Q: The target is a phosphopantetheine-binding protein from Verrucomicrobiae: MTQSLSEVEAVVRPHLKLLSPEDTLTPEQSLGEAGLDSMASIDLLLDLEERFGVTIDDDNLTENSFATLAEIQNLIELSR

The starting binder is a nanobody, numbered sequentially along its chain: QVQLQESGGGLVQPGGSLRLSCAASGRHFGAYTMGWFRQAPGKGREFVASISMRSGRTDYTDSVKGRFTISRDNAKNTMYLQMNNLKPEDTATYYCARALPFYNIRDESNIDHWGQGTQVTVSS

This is the structural model for those sequences.
């Protein structure tokens, strides 16, 4: 099952401290530049696992895994 | 607020054993990678062992492989280092450490929180 980018965005957006509700978030846009910090990355990881019913393997997590929505979408698909 | 508190250090003869504990506080402790570093007098702090609190996957520096075992108890927010067949070269202050999420814990610059340390002395 492939998660839509809109579903991924809905989970990710609350963790982005520098993005206003009116701003568009593209699949390739840097989430770090949008305000995702390392502490929020743990909260986001847990939210993604809960929302999409997956367990993300440590082997698939690097400092770049949460770089963009597209990367997160791919990470979720690898974890099915 | 994250706090890390080591215990279990002491004086032991060569060939002896000690078990170190690191009690941790903080949100989502079970999602982090934790580890032990040590610092001998006059030397830099070096990586000893790590464990993913999520998966239980472990890593060790070469000089302790086969002698030290790192483990976890997520229910108690605690990790352990069982140190067997201790040698005088293992004498150091041992520090509990928590890595930044998803960063390689072997690199000391990736540690976001340190304990205050516990002394291990291996001597006749």

A: All the structures and outcomes that follow are computed predictions, not measurements.

Q: In terms of binding, is the Ser52Lys variant an improvement or a regression over the starting design?

A: A predicted improvement, and it becomes the working design. In the binder's CDR2, Ser52 hydrogen-bonds to target Asp58. The longer, positive lysine lies against Asp58 and forms a salt bridge with target Asp59, which probably suits this acidic patch. Elsewhere, binder Leu100 gains contact with target Ser38 and Ile42, while binder Ser55 loses its hydrogen bond to Asp58.

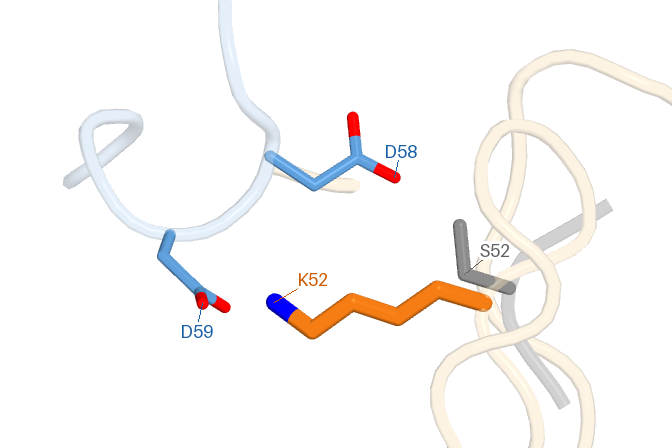
Ser52Lys beside target Asp58 and Asp59, with the old side chain gray, the new one orange and target residues blue. Only one of the repeated predictions is pictured each time, with dashes for its possible hydrogen bonds; the text goes by what most predictions agree on, which may be fewer bonds.

Q: How would you characterise the outcome of Arg57Leu with Phe102Met?

A: Binding is predicted to be impaired. In CDR2, leucine gives up the salt bridge from Arg57 to target Asp59, and binder Lys52 loses its own bridge there. In CDR3, methionine keeps the phenylalanine's contacts with target Leu61, Thr62 and Phe66 but misses Ser41. Either substitution could be responsible.

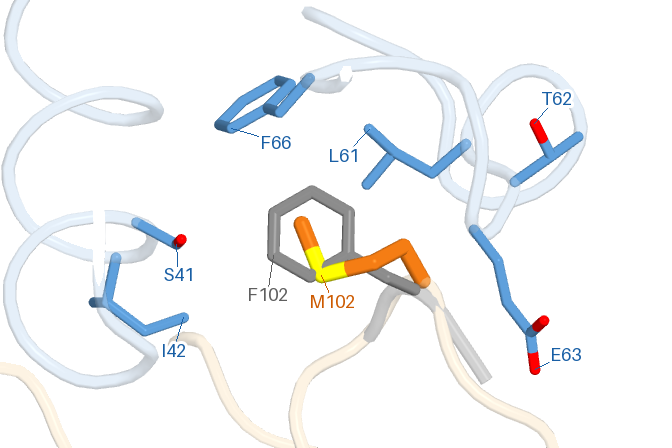
Phe102Met with target Ser41, Ile42, Leu61, Thr62, Glu63 and Phe66.

Q: Suppose Arg57Tyr were present. Would the nanobody become a poorer binder?

A: Yes, a far poorer one in the prediction. Arginine packs against target Asp59 and pairs with its charge, whereas tyrosine finds no lasting contact. A bulky neutral ring seems a poor partner for this carboxylate.

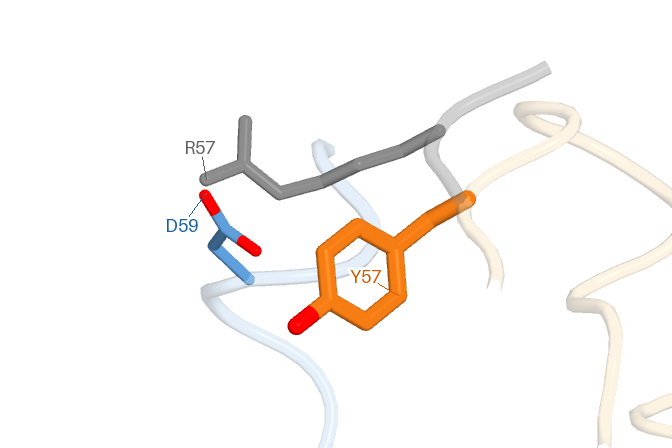
Arg57Tyr beside target Asp59.

Q: Is Arg57Phe with Tyr103Gly a gain-of-affinity combination?

A: No, predicted affinity falls sharply. The pair removes both the salt bridge to target Asp59 and the CDR3 ring that rests on target Glu63. The variant cannot be placed reliably on the target, so its new contacts are unknown, as is each substitution's share of the loss.

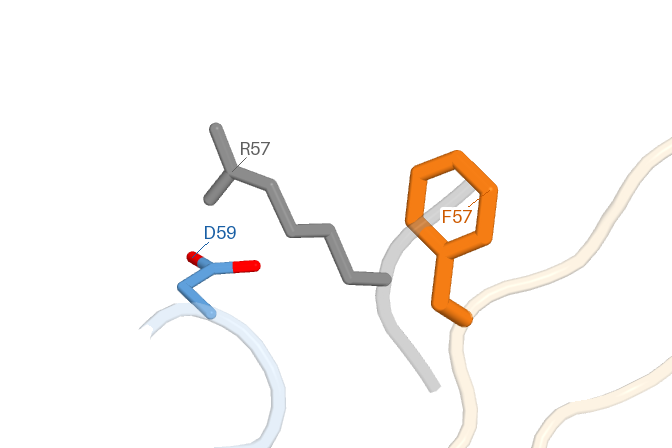
Arg57Phe beside target Asp59.

Q: Is Tyr32Lys an improvement or a regression over the working design?

A: A large predicted regression. Tyr32, in the binder's CDR1, leans on Ile42 in a target helix. No trustworthy bound arrangement emerges with lysine, but a charge in place of a ring plausibly fits badly beside that nonpolar side chain.

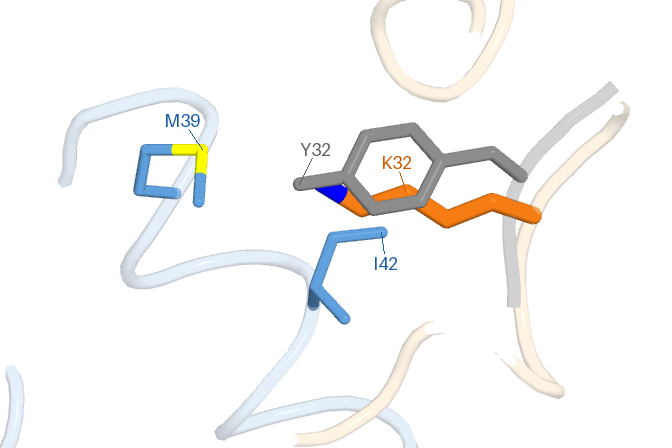
Tyr32Lys with target Met39 and Ile42.

Q: What is the binding outcome of Tyr32Trp?

A: Modelled binding is greatly impaired. Tryptophan still touches target Ile42, but binder Leu100 loses target Ser38 and Ile42, and binder Pro101 trades target Leu61 for Ser38. The larger ring may disturb the way CDR3 sits.

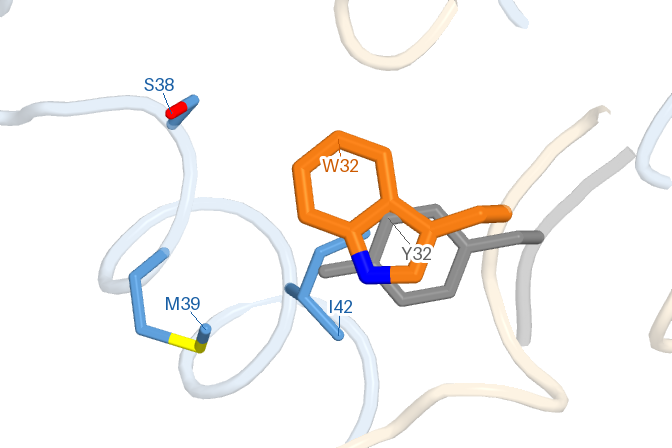
Tyr32Trp with target Ser38, Met39 and Ile42.

Q: Would Pro101Gly make this a poorer binder?

A: Yes, it is predicted to. This CDR3 proline sits against target Ile42 and Leu61, while glycine offers a backbone hydrogen bond to target Ser38 instead. Binder Phe102 gains packing but loses its backbone bond to target Glu63, and binder His28 and Leu100 both leave Ile42. Proline probably supplies loop shape as well as nonpolar surface.

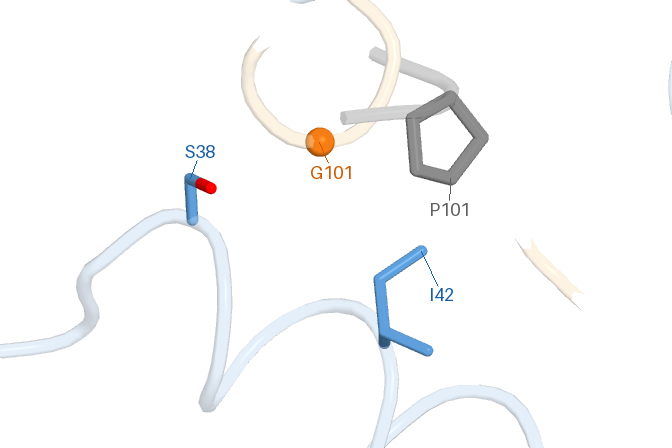
Pro101Gly with target Ser38 and Ile42, the old binder laid onto the new pose.

Q: Is Phe102His a gain-of-affinity substitution?

A: No, it greatly reduces computed affinity. Histidine retains the contacts with target Leu61, Thr62 and Phe66 and the backbone bond to Glu63, but loses Ser41. Binder Lys52 also loses its salt bridge to target Asp59. A smaller, more polar ring likely matches this largely nonpolar site less well.

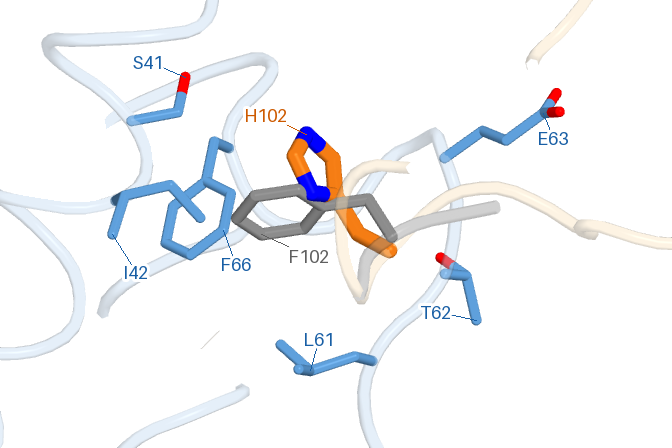
Phe102His with target Ser41, Ile42, Leu61, Thr62, Glu63 and Phe66.

Q: Does Phe102Tyr improve binding or set it back?

A: It sets predicted binding back. Tyrosine hydrogen-bonds to target Ser41 and keeps most of the ring's packing, but the backbone bond to target Glu63 disappears, as does the bridge from binder Lys52 to target Asp59. Accommodating the hydroxyl may cost more than its new bond returns.

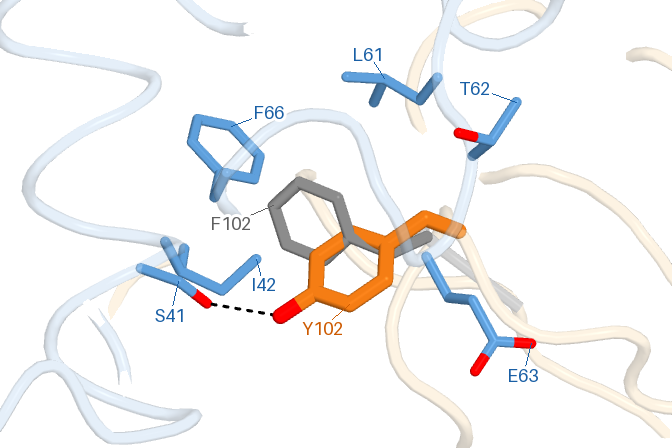
Phe102Tyr with target Ser41, Ile42, Leu61, Thr62, Glu63 and Phe66.

Q: How would you characterise the effect of Arg57Ser?

A: Predicted binding improves, and Ser57 joins Lys52 in the working design. Serine replaces the salt bridge to target Asp59 with a hydrogen bond, and binder Lys52 now packs against that aspartate too. The backbones of binder Arg54 and Ser55 gain hydrogen bonds to target Asp58, although Arg54 loses its salt bridge there. A small polar residue may let CDR2 settle closer while still engaging Asp59, which leucine and tyrosine fail to do.

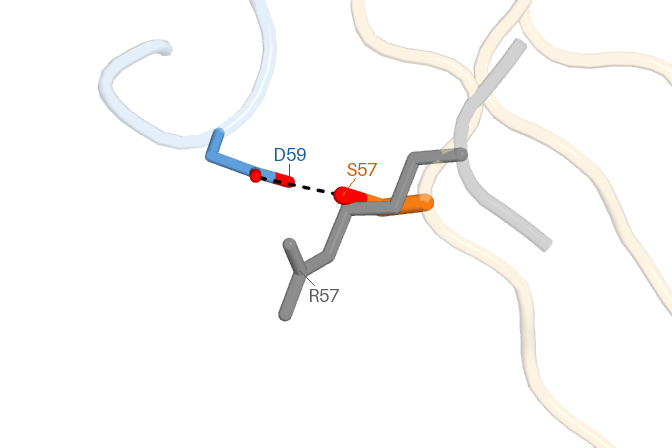
Arg57Ser beside target Asp59.

Q: Suppose Tyr32Phe and Leu100Phe were both present. Would the binder be poorer?

A: No, it is expected to be better, and both enter the working design. Binder residue 32 switches from target Ile42 to Met39. In CDR3, Phe100 keeps leucine's contacts with target Ser38 and Ile42 and adds Met39, while binder Phe102 loses target Thr62. The two rings probably cover this nonpolar helix face more fully, though neither can be credited alone.

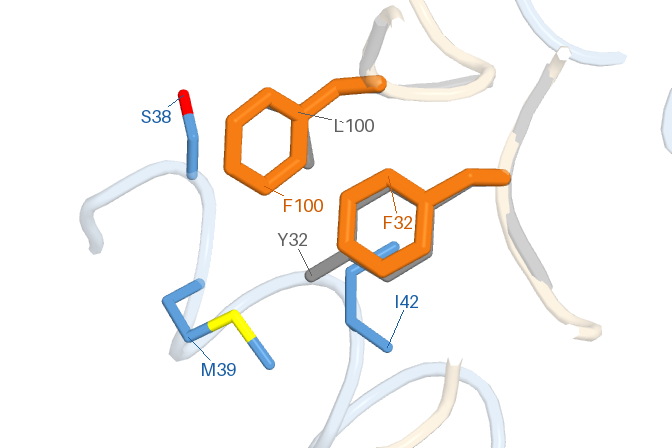
Leu100Phe and Tyr32Phe with target Ser38, Met39 and Ile42.

Q: Does Tyr103Phe bring a gain in affinity?

A: No, predicted affinity drops steeply. Only a hydroxyl is removed, and either ring rests against target Glu63, so the contacts do not explain the loss.

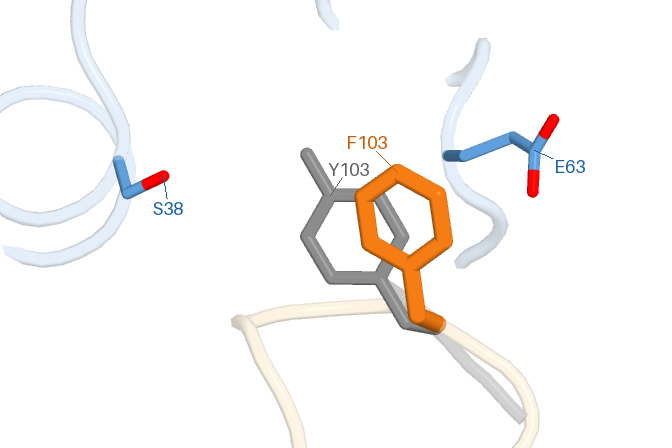
Tyr103Phe with target Ser38 and Glu63.

Q: For binding, is Arg54His an improvement or a regression?

A: A large regression in the prediction. This CDR2 arginine forms a salt bridge with target Glu49, lies against Leu45 and Asp58, and hydrogen-bonds to the backbone of Ile56. Histidine, shorter and mostly neutral, probably cannot span those target residues, and the variant's position on the target is uncertain.

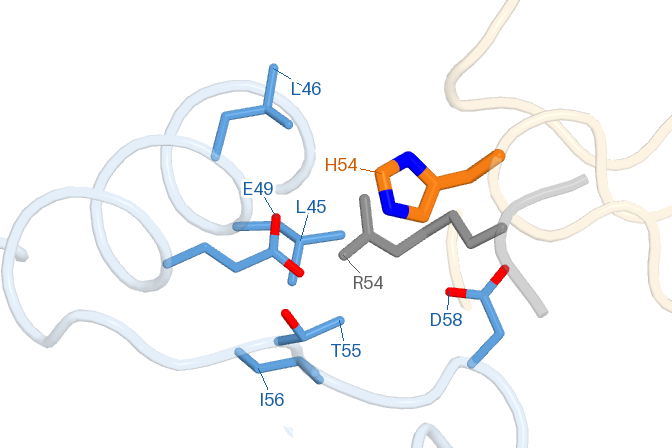
Arg54His with target Leu45, Leu46, Glu49, Thr55, Ile56 and Asp58.

Q: What does Phe100Ser do to binding?

A: It impairs modelled binding. The ring covers target Ser38, Met39 and Ile42, whereas serine makes no persistent contact. Binder Phe32 and Phe102 pick up contacts, but apparently too little to compensate. This supports a large nonpolar residue at binder position 100.

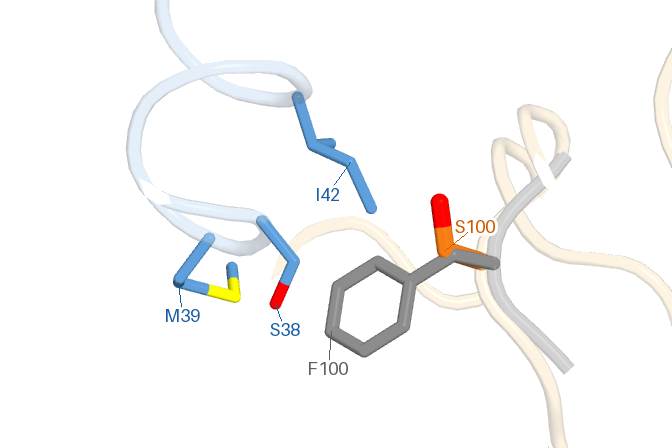
Phe100Ser with target Ser38, Met39 and Ile42.

Q: Suppose the present working design carried Phe102Tyr. Would it bind more poorly?

A: Yes, the prediction is poorer here too. Tyrosine now keeps the backbone bond to target Glu63, hydrogen-bonds to the backbone of target Ser38, and adds packing against target Ile42 and Thr62. These contacts do not account for the decline, though partly burying a hydroxyl may carry a cost.

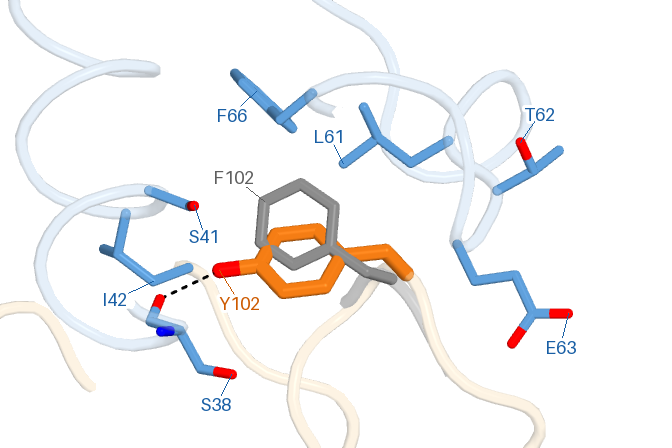
Phe102Tyr with target Ser38, Ser41, Ile42, Leu61, Thr62, Glu63 and Phe66.

Q: Is Arg54Gly a gain-of-affinity substitution?

A: No, computed affinity is much lower. Glycine removes the side chain that reaches target Leu45, Glu49 and Ile56, and no dependable model of the complex results. Together with the histidine variant, this suggests that binder Arg54 is an anchor.

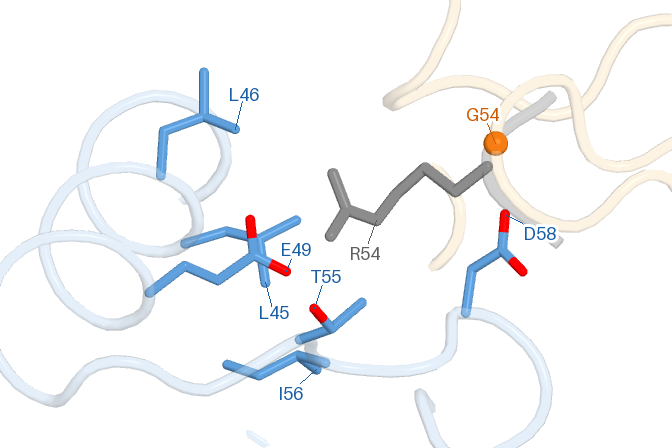
Arg54Gly laid onto the earlier design's pose, with target Leu45, Leu46, Glu49, Thr55, Ile56 and Asp58.

Q: Is His28Ile with Lys52Asn a step forward or back?

A: A long step back in predicted binding. In CDR1, His28 touches target Met39, Ile42 and Leu46 and hydrogen-bonds to Asp43, a bond that isoleucine's side chain cannot make. Asparagine lacks the charge that pairs binder Lys52 with target Asp59. Either loss could matter, and the new complex is too uncertain to interpret.

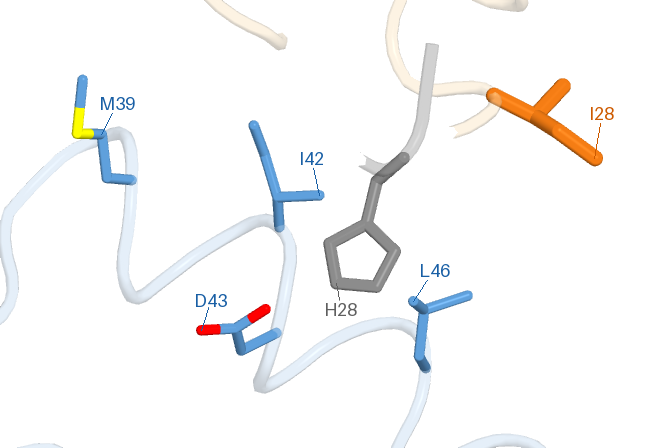
His28Ile with target Met39, Ile42, Asp43 and Leu46.

Q: How would you characterise the outcome of Phe32Val with Tyr103Thr?

A: Binding is expected to be severely impaired. The rings that meet target Met39 and Glu63 both become short, branched side chains, which may not reach those partners. The variant has no reliable placement, and the two effects cannot be separated.

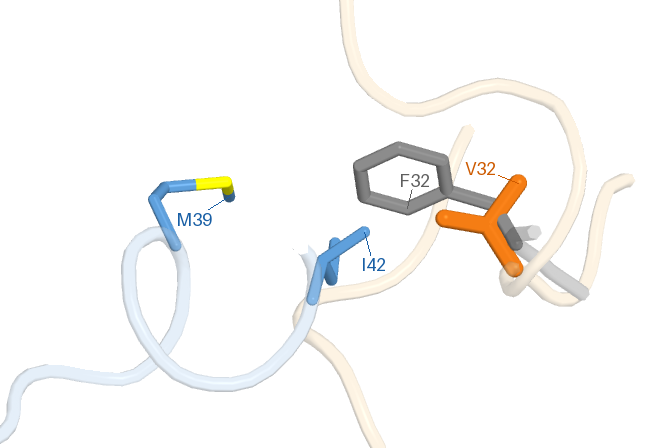
Phe32Val with target Met39 and Ile42.

Q: With Ser55Glu, would the nanobody be a poorer binder?

A: Yes, far poorer by prediction. In CDR2, Ser55 hydrogen-bonds to target Asp58 through both backbone and side chain. How the variant would sit is unclear, but the longer, negative glutamate would likely be repelled by target Asp57, Asp58 and Asp59.

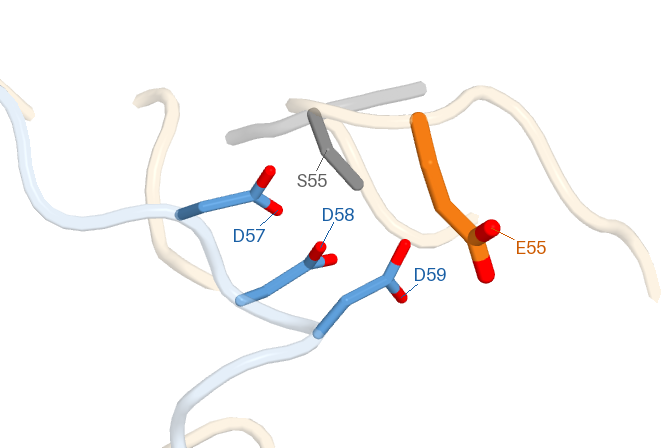
Ser55Glu with target Asp57, Asp58 and Asp59.

Q: Which design is best overall?

A: The one carrying Tyr32Phe, Ser52Lys, Arg57Ser and Leu100Phe. It is predicted to bind far better than the starting design, and its interface is modelled with confidence.

Its sequence is: QVQLQESGGGLVQPGGSLRLSCAASGRHFGAFTMGWFRQAPGKGREFVASIKMRSGSTDYTDSVKGRFTISRDNAKNTMYLQMNNLKPEDTATYYCARAFPFYNIRDESNIDHWGQGTQVTVSS

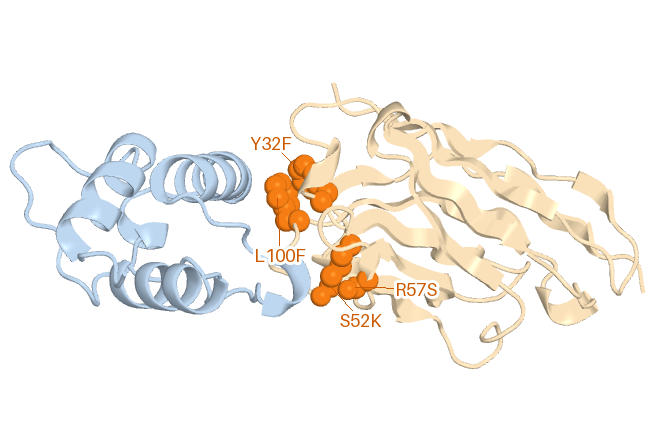
The whole final complex, with the target pale blue, the binder pale orange and the side chains that differ from the start as orange spheres.

Q: What does this target want from a binder?

A: At the target's acidic patch, the predictions favor long positive side chains alongside small polar ones. Binder Arg54 pairs with target Glu49 and binder Lys52 with target Asp59, while binder Ser55 and Ser57 hydrogen-bond to target Asp58 and Asp59 respectively. Placement seems to matter more than total charge, since serine outperforms arginine at position 57.

On the target helix bearing Met39 and Ile42, they favor nonpolar cover from binder Ala31, Phe32, Phe100 and Pro101, with binder Arg27 and His28 also engaging target Asp43. Phenylalanine is the best residue tried at binder position 102, against target Ser41, Leu61 and Phe66, with its backbone bonded to Glu63. Tyrosine is preferred at binder position 103, for reasons the contacts leave open.

In the binder, the predictions argue against bulky neutral residues at 57, a negative charge at 55, shortening Arg54, lysine or tryptophan at 32, serine at 100, glycine at 101 and more polar rings at 102, even when such a ring adds a hydrogen bond.